Designing a nanobody against a HigA antitoxin

How can a binder cover a greasy protein surface without stranding the polar groups scattered across it? This site, on a HigA family addiction module antitoxin from Desulfovibrionales, mixes helix-borne leucines and aromatic rings with loop backbone and a few charges. Nonpolar patches call for close packing, while buried polar atoms need hydrogen-bond partners to replace water.

Target sequence: MATTRKPTHPGCIIRHDYIEPLGLTVTGLAEHLGISRKHLSQVLHERSKVTSGLALRLARAFNTTPELWLNLQRKVDLWEAERDTPDLDKVSPLPGVAEDGTEAR

Starting nanobody sequence: QVQLQESGGGLVEAGGSLRLSCLGSGLTSGLSGMGWFRQAPGKEREFVASIIIATGFTNYADSVKGRFTISRDNAKNTVYLQMSSLKPEDTAVYYCAGLFSSSTMVWGQGTQVTVSS

Predicted structure:
């Protein structure tokens, strides 16, 4: 089940934990990462996802693992999917998994 | 255990120069960046300068551009802040900080810089 609160987007982490403490500009960081300023801005404003390619670039620039970025994105992706997936509430647990020893039919 | 130690603060006349050093100990390979911040009495701590460890890319607050230079000893986790054309408004406690890949900031204890008019 998704939470009622959206998980922290990797764009928020880039902005608050890297850009702000290091005094970076969006333009300077985009140039350093080899992506357009528009693309980076969209990620920072949570309008675009961190792809595997971007995760690799961030890891190189900030001496992190690429998994740090992809794991943050995965949580957002699942939270959004739970809200955007039709008929998910109609998928029931399989009968043999539902309860032990109380309702076995 | 990660520790940062600032040195080089002191009293200096307006227009003068001063060089701060930040010596890191217990640092691991997970360091993303280092920088300098300052705090005057009754004011919020403000960003002064930073350097990205992997690339050497430097960044400065507008108030110090052209007057201050951050640099790093490539063989050590030591960062310097060369301050020139100092003004009384630069009077503050200067803090060294290290940003780690875990998104953790480690702070030094600070060194006082006093610029007399």
């Amino acid at each position: 089940m998704a939470t009622t609160r959206k998980p922290t987007h990797p764009g928020c982490i880039i902005r608050h934990d890297y850009i702000e403490p290091l005094g970076l500009t969006v333009t300077g960081l985009a140039e350093h990462l080899g992506i357009s300023r528009k693309h980076l801005s969209q990620v920072l404003h949570e309008r675009s996802k961190v792809t595997s390619g971007l995760a690799l670039r961030l890891a190189r620039a900030f001496n992190t693992t690429p998994e740090l970025w992809l794991n943050l994105q995965r949580k957002v992706d699942l939270w959004e999917a739970e809200r955007d997936t039709p008929d998910l509430d109609k998928v029931s647990p399989l009968p043999g998994v539902a309860e032990d020893g109380t309702e076995a039919r | 255990q990660v520790q940062l130690q600032e040195s080089g603060g002191g009293l200096v006349e307006a227009g003068g120069s001063l060089r701060l050093s930040c010596l890191g100990s217990g640092l691991t390979s997970g360091l993303s960046g280092m920088g300098w911040f300052r705090q005057a009495p009754g004011k919020e701590r403000e960003f002064v300068a930073s350097i990205i460890i992997a690339t050497g890319f430097t960044n400065y607050a507008d108030s110090v551009k052209g007057r201050f230079t951050i640099s790093r000893d490539n063989a050590k986790n030591t960062v310097y802040l060369q301050m020139s054309s100092l003004k009384p408004e630069d009077t503050a406690v200067y803090y060294c900080a290290g940003l780690f890949s875990s998104s953790t900031m480690v702070w030094g204890q600070g060194t006082q810089v006093t610029v007399s008019s």

Numbering runs sequentially along each chain, with no antibody scheme. All structures and binding changes here are computational predictions, unconfirmed by measurement. Mutations are always in the binder, and each design is built on and compared with the reference, the best design so far.

Initially, the binder's CDR1 meets target F62 and N63, while CDR2 covers target L22 through H32, helped by framework F47. CDR3 reaches target D17, Y18, P21, L22 and T64.

1. I52->V and N59->V alter CDR2, where I52 rests on target L24 and N59 on G23 and L24. With both included, the binder is predicted to fall far below the reference. No reliable binding pose emerges. Shortening I52 may leave a gap, and valine cannot reproduce the amide of N59, but paired mutations leave the cause open.

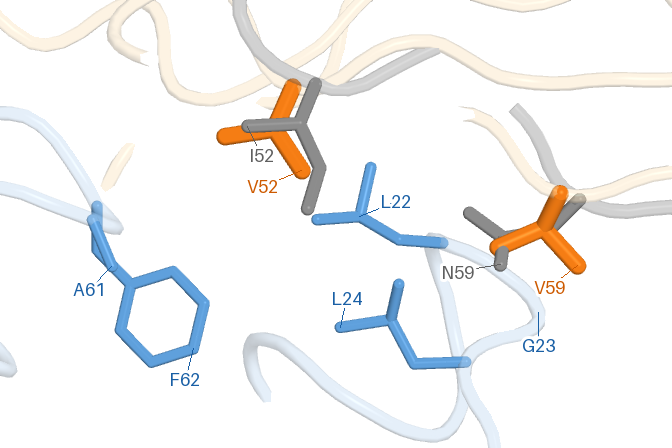
I52->V and N59->V near target L22, G23, L24 and F62, with old side chains gray, new ones orange and target residues blue. Only one of the repeated predictions is pictured each time, with dashes for its possible hydrogen bonds; the text goes by what most predictions agree on, which may be fewer bonds.

2. L99->Y and S101->H put rings into CDR3. L99 lies against target Y18 and L22, while S101 touches T64 and hydrogen-bonds through its backbone to Y18. Following these mutations, predicted binding is much weaker. The placement of the binder becomes uncertain, perhaps because either ring needs more room than is available.

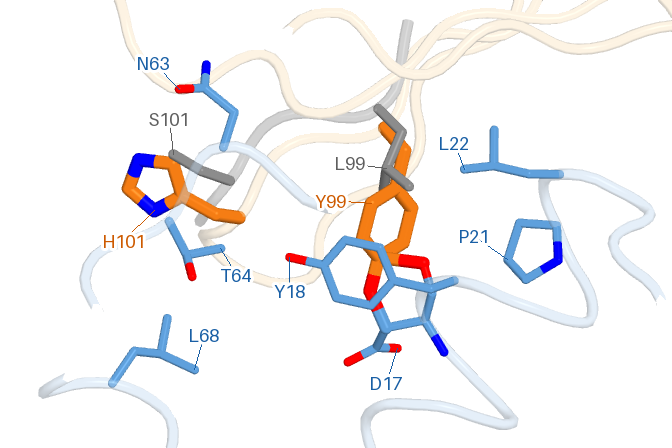
L99->Y and S101->H near target Y18, L22 and T64.

3. G30->Y replaces a CDR1 glycine that grazes target N63, and N59->Y changes the contact with G23 and L24. For this binder, the pair is expected to hinder binding severely. The complex cannot be modelled reliably. Both tyrosines add bulk, and losing glycine may also restrict the loop's shape.

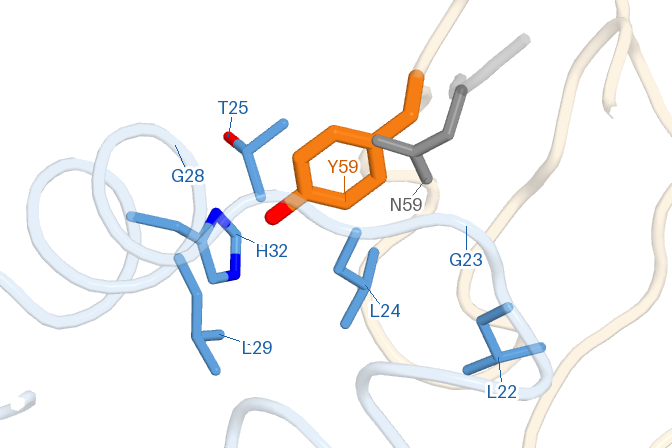
N59->Y near target G23, L24 and G28.

4. S101->N and S103->V replace the serines that hydrogen-bond to target Y18 and D17, respectively. This form is predicted to grip the target far less tightly. With no dependable pose to inspect, we can only suspect that larger side chains crowd this stretch of CDR3.

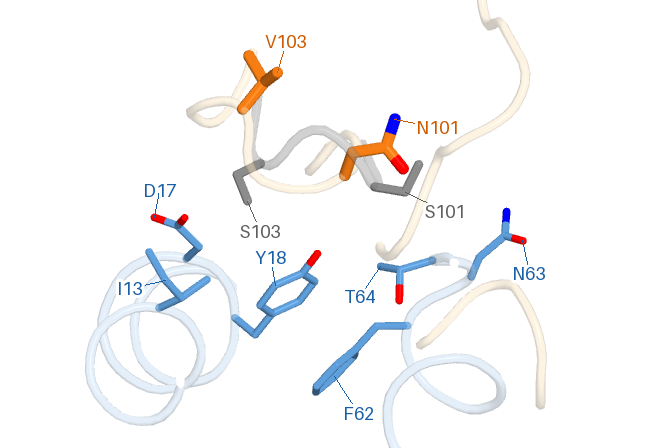
S101->N and S103->V near target D17, Y18 and T64.

5. S32->T enlarges a residue that touches target F62 and hydrogen-bonds to its backbone, while F57->V removes a ring lying on L24 and G28. The variant's affinity is estimated to be far lower than the reference's. Its contacts are unresolved. Threonine's extra methyl may not fit, or valine may cover too little surface.

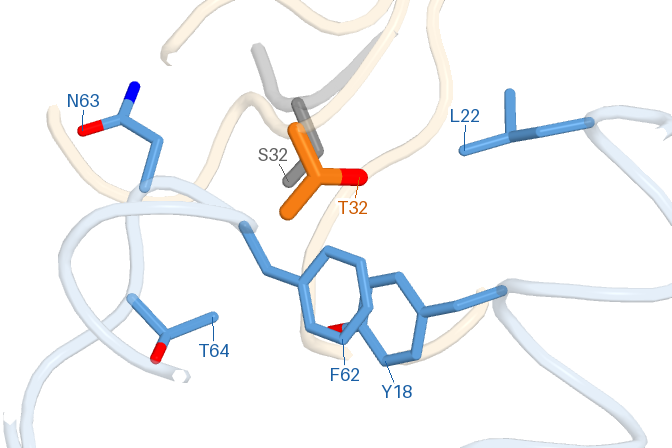
S32->T near target Y18, F62 and N63.

6. T55->V changes the residue beside target H32, and L99->F the one against Y18 and L22. Against the reference, they are predicted to leave a much poorer binder. No clear arrangement is found. As in design 2, a ring at 99 may be a misfit, although the lost hydroxyl at 55 could also matter.

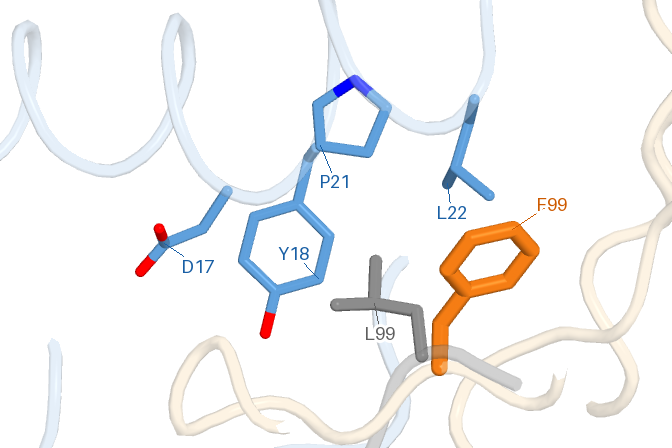
L99->F near target Y18, P21 and L22.

7. N59->G strips away the side chain on target G23 and L24, while S103->Q lengthens the one at D17. As long as both are present, the binder is expected to underperform the reference. The pose is again uncertain. Glycine plausibly sacrifices packing, and glutamine may be too long for its place.

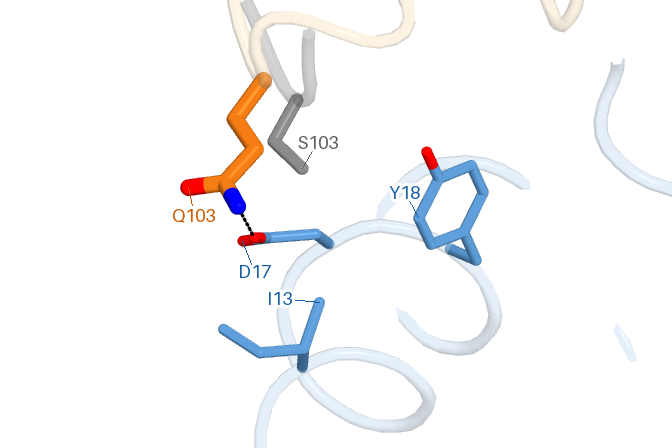
S103->Q near target I13, D17 and Y18.

8. S50->K and N59->E introduce charges into CDR2. S50 touches target L22 and hydrogen-bonds to its backbone, and N59 adjoins G23 and L24. Following the mutations, computed binding is far weaker. No trustworthy pose results, probably because charges are costly to bury against a leucine-rich patch.

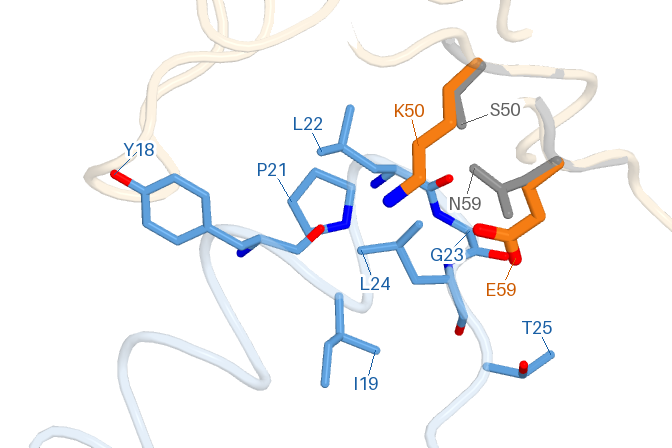
S50->K and N59->E near target L22, G23 and L24, with the variant laid onto the earlier design's pose.

9. A54->N and T58->A change a residue that only brushes target R60 and A61 and another with no persistent contact. The pair is predicted to help binding, and both enter the new reference. N54 hydrogen-bonds to the backbone of target R60, while A58 makes no steady contact. The new bond is the likelier explanation, though neither mutation is tested alone. In this reference, T55 also hydrogen-bonds to target H32, F57 lies on G28 and H32, and I52 makes only glancing contacts.

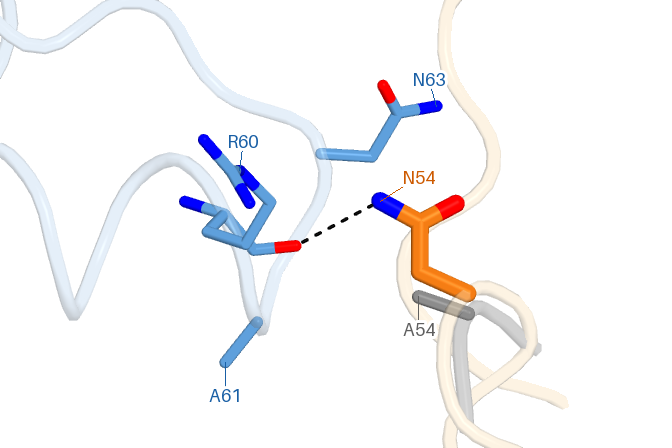
A54->N near target R60, A61 and N63.

10. N54->L and T55->Q replace the hydrogen-bond partners of target R60 and H32. This form is modelled to hold the target far less tightly. It has no well-defined pose. Leucine's side chain cannot hydrogen-bond, and glutamine may overshoot the spot that threonine's hydroxyl reaches.

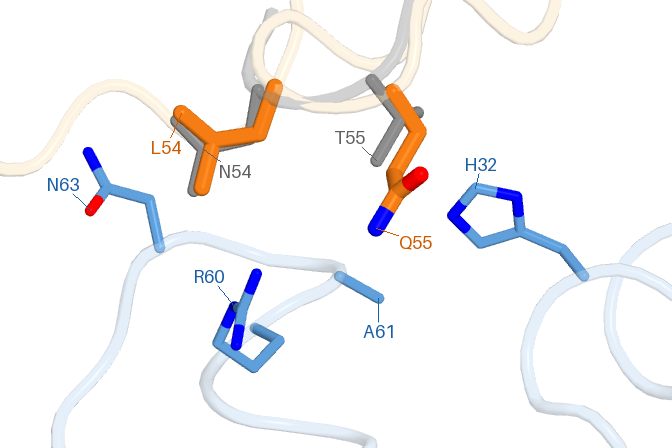
N54->L and T55->Q near target H32 and R60.

11. S32->A removes the hydroxyl from a residue that contacts target Y18 and F62 and bonds to the F62 backbone. S101->T adds a methyl beside target Y18 and T64. Estimated affinity stays close to that of the reference, which is retained. A32 keeps the packing without the hydrogen bond, and T101 preserves serine's contacts. Elsewhere, I52 now meets target F62 and F57 meets L24. The lost bond may be dispensable, or offset by this packing.

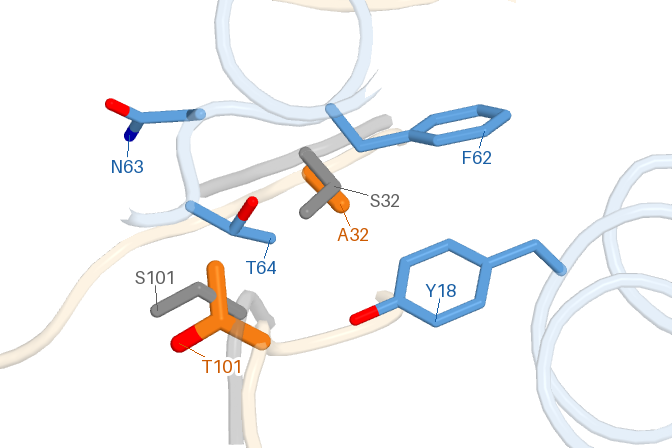
S32->A and S101->T near target Y18, F62 and T64.

12. G30->L enlarges the residue skimming target N63, and F57->P replaces the ring on G28 and H32. The predicted result is a poorer binder than the reference. L30 still only skims N63, P57 reaches H32 alone, and T55 no longer packs on H32. A new backbone hydrogen bond from S29 to target N63 and packing of I52 on L24 apparently fail to compensate. Proline may both reduce coverage and distort CDR2.

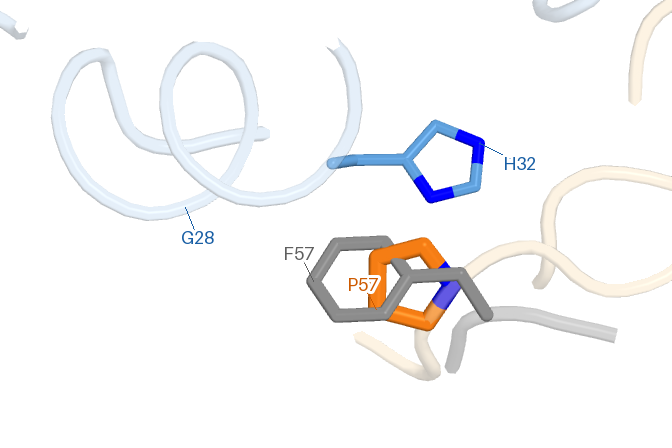
F57->P near target G28 and H32.

13. N54->S and S101->A shrink the residues that contact the target's R60 backbone and its Y18 and T64, respectively. With both included, the binder is expected to trail the reference. S54 hydrogen-bonds to the backbones of target R60 and A61, and F57 gains contact with L24. A101 keeps its backbone bond to Y18 but loses T64. That loss may explain the decline; extra hydrogen bonds do not guarantee improvement.

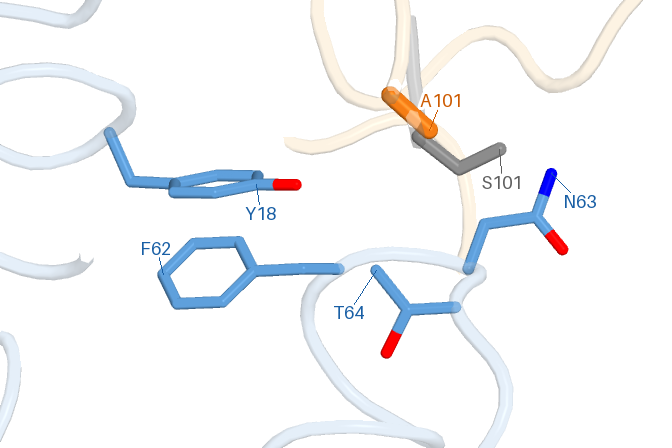
S101->A near target Y18 and T64.

14. G30->S modifies the marginal contact with target N63, and T55->V replaces the hydrogen-bond partner of H32. Following these mutations, predicted binding is weaker. S30 remains marginal, while V55 touches H32 without bonding to it. Valine resembles threonine in shape, so the missing hydroxyl is a plausible cause, though losing glycine may contribute.

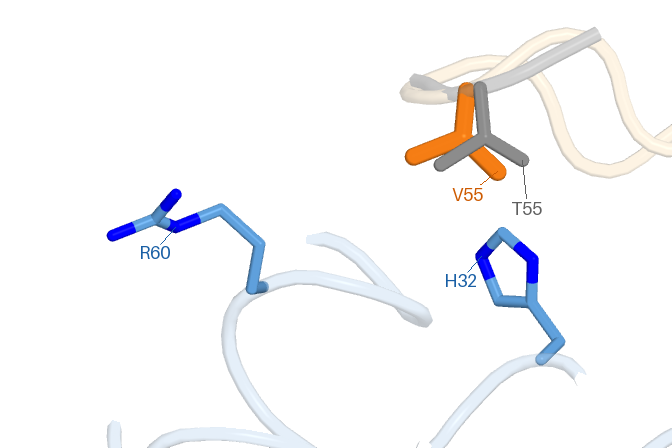
T55->V near target H32 and R60.

15. M34->E changes a residue in slight contact with target L22, and I52->Q one loosely bordered by L24, H32, A61 and F62. These mutations are computed to hinder binding greatly. No convincing pose remains. Polar groups probably suit these greasy surroundings poorly, and a charge at 34 could disturb the nanobody's own core.

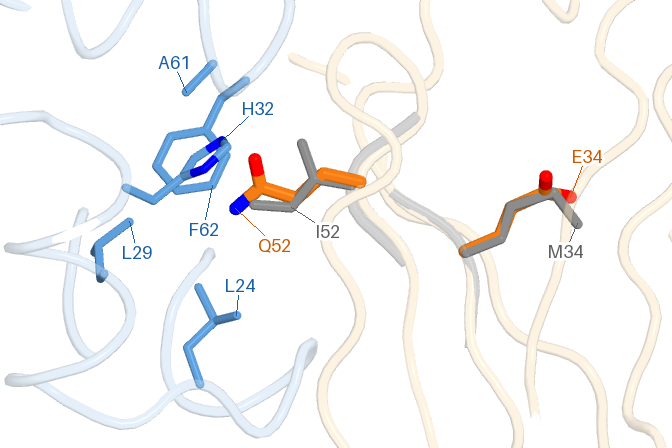
M34->E and I52->Q with target L24, H32, A61 and F62, the variant laid onto the earlier design's pose.

16. S50->Y and L99->Y replace two residues that touch target L22, with L99 also meeting Y18. The doubly aromatic form is predicted to grip much less tightly. Its position is indeterminate. Crowding would fit the earlier results with lysine at 50 and rings at 99.

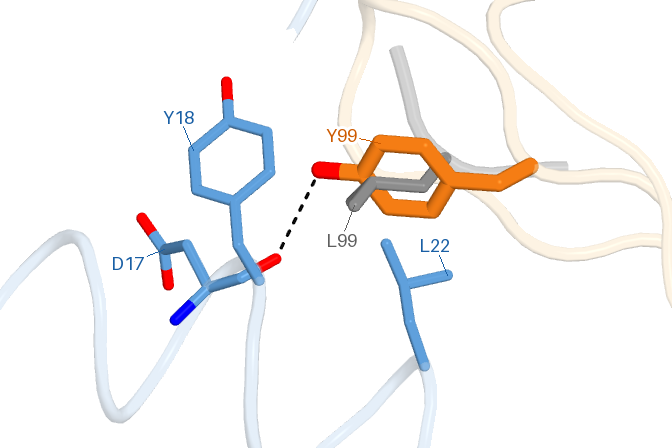
L99->Y near target D17, Y18 and L22.

17. S103->K replaces the partner of target D17, and M105->V shortens the side chain on P21. Affinity is estimated to be lower than the reference's. Neither new residue holds a steady contact, and S101 loses its backbone bond to target Y18. Lysine forms no lasting salt bridge despite the nearby aspartate. Valine probably cannot reach P21, and the loop may shift.

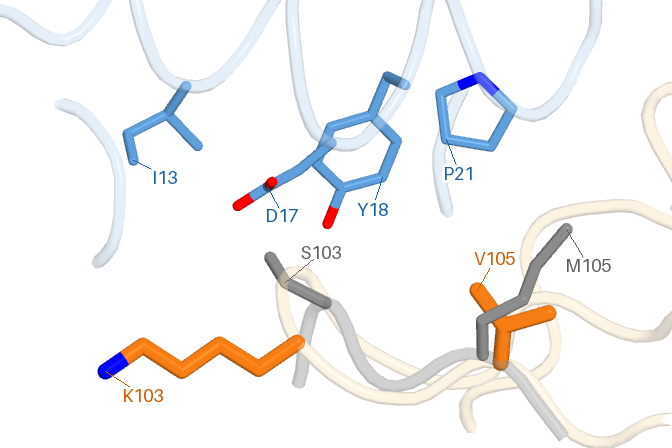
S103->K and M105->V near target D17, Y18 and P21.

18. I52->L reshapes the residue loosely touching target L24, H32, A61 and F62, while S103->G removes the side chain bonded to D17. Together they are predicted to make a far better binder, which becomes the reference. L52 packs against A61 and F62, and G103 has no sustained contact. Leucine branches farther from the backbone than isoleucine or valine and may fill this nonpolar space better. Glycine may instead, or also, relax CDR3.

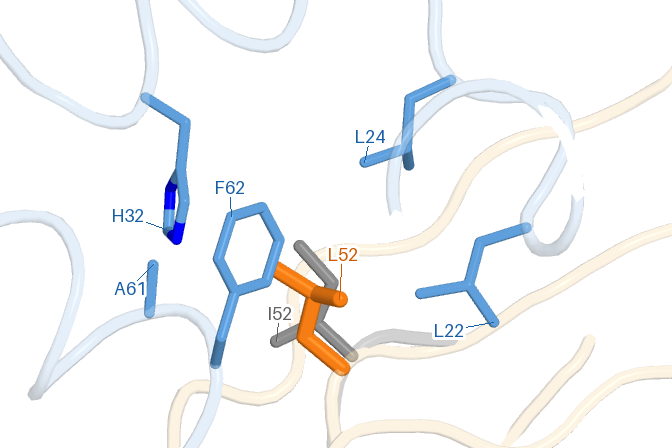
I52->L near target L24, A61 and F62.

19. F57->Q replaces the ring on target G28 and H32, and S101->L enlarges the residue at Y18 and T64. As long as both are included, the binder is expected to fall well short of the reference. No reliable complex emerges. Lost aromatic packing and crowding at 101 are both plausible causes.

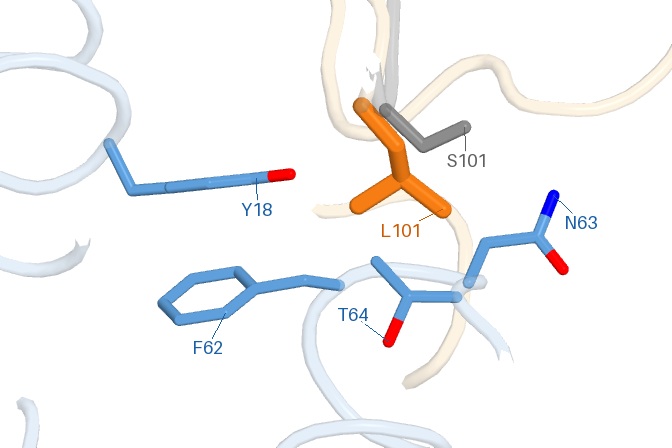
S101->L near target Y18, F62 and T64, with the variant laid onto the earlier design's pose.

Design 18 is the best overall, carrying I52->L, A54->N, T58->A and S103->G. It has a confidently modelled interface and is predicted to bind far better than the starting nanobody.

Final sequence: QVQLQESGGGLVEAGGSLRLSCLGSGLTSGLSGMGWFRQAPGKEREFVASILINTGFANYADSVKGRFTISRDNAKNTVYLQMSSLKPEDTAVYYCAGLFSSGTMVWGQGTQVTVSS

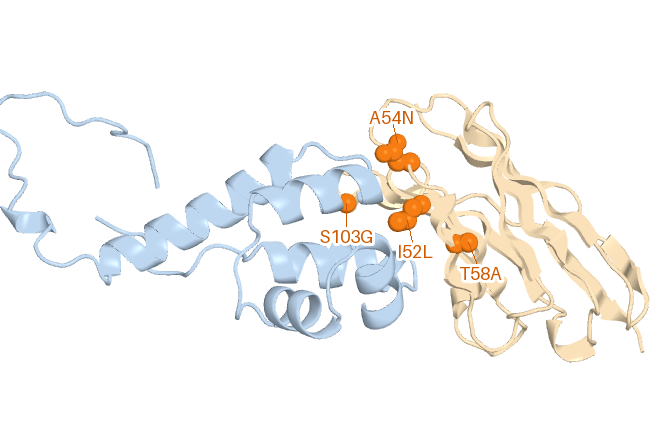
The whole final complex, with the target pale blue, the binder pale orange and side chains that differ from the start as orange spheres.

What does this target want? Because the mutations come in pairs, preferences at single positions remain inferences. The predictions favor nonpolar side chains of matching shape: binder L52 on target A61 and F62, L99 on Y18 and L22, F57 on G28 and H32, M105 on P21, and F47 on L22 and G23.

Around these, they favor compact polar residues. Binder S50 and N54 hydrogen-bond to the target backbone at L22 and R60, T55 bonds to H32, and N59 rests on L24. The binder's own backbone at L31 and S101 bonds to target N63 and Y18. Serine or threonine appears suitable at binder position 101, serine or alanine at 32, and glycine at 30 and 103, where the bond to target D17 seems expendable.

The predictions disfavor rings at binder position 99, bulk at 50, 101 and 103, charges beside target L22 and L24, and loss of the ring at binder position 57 or the hydroxyl at 55.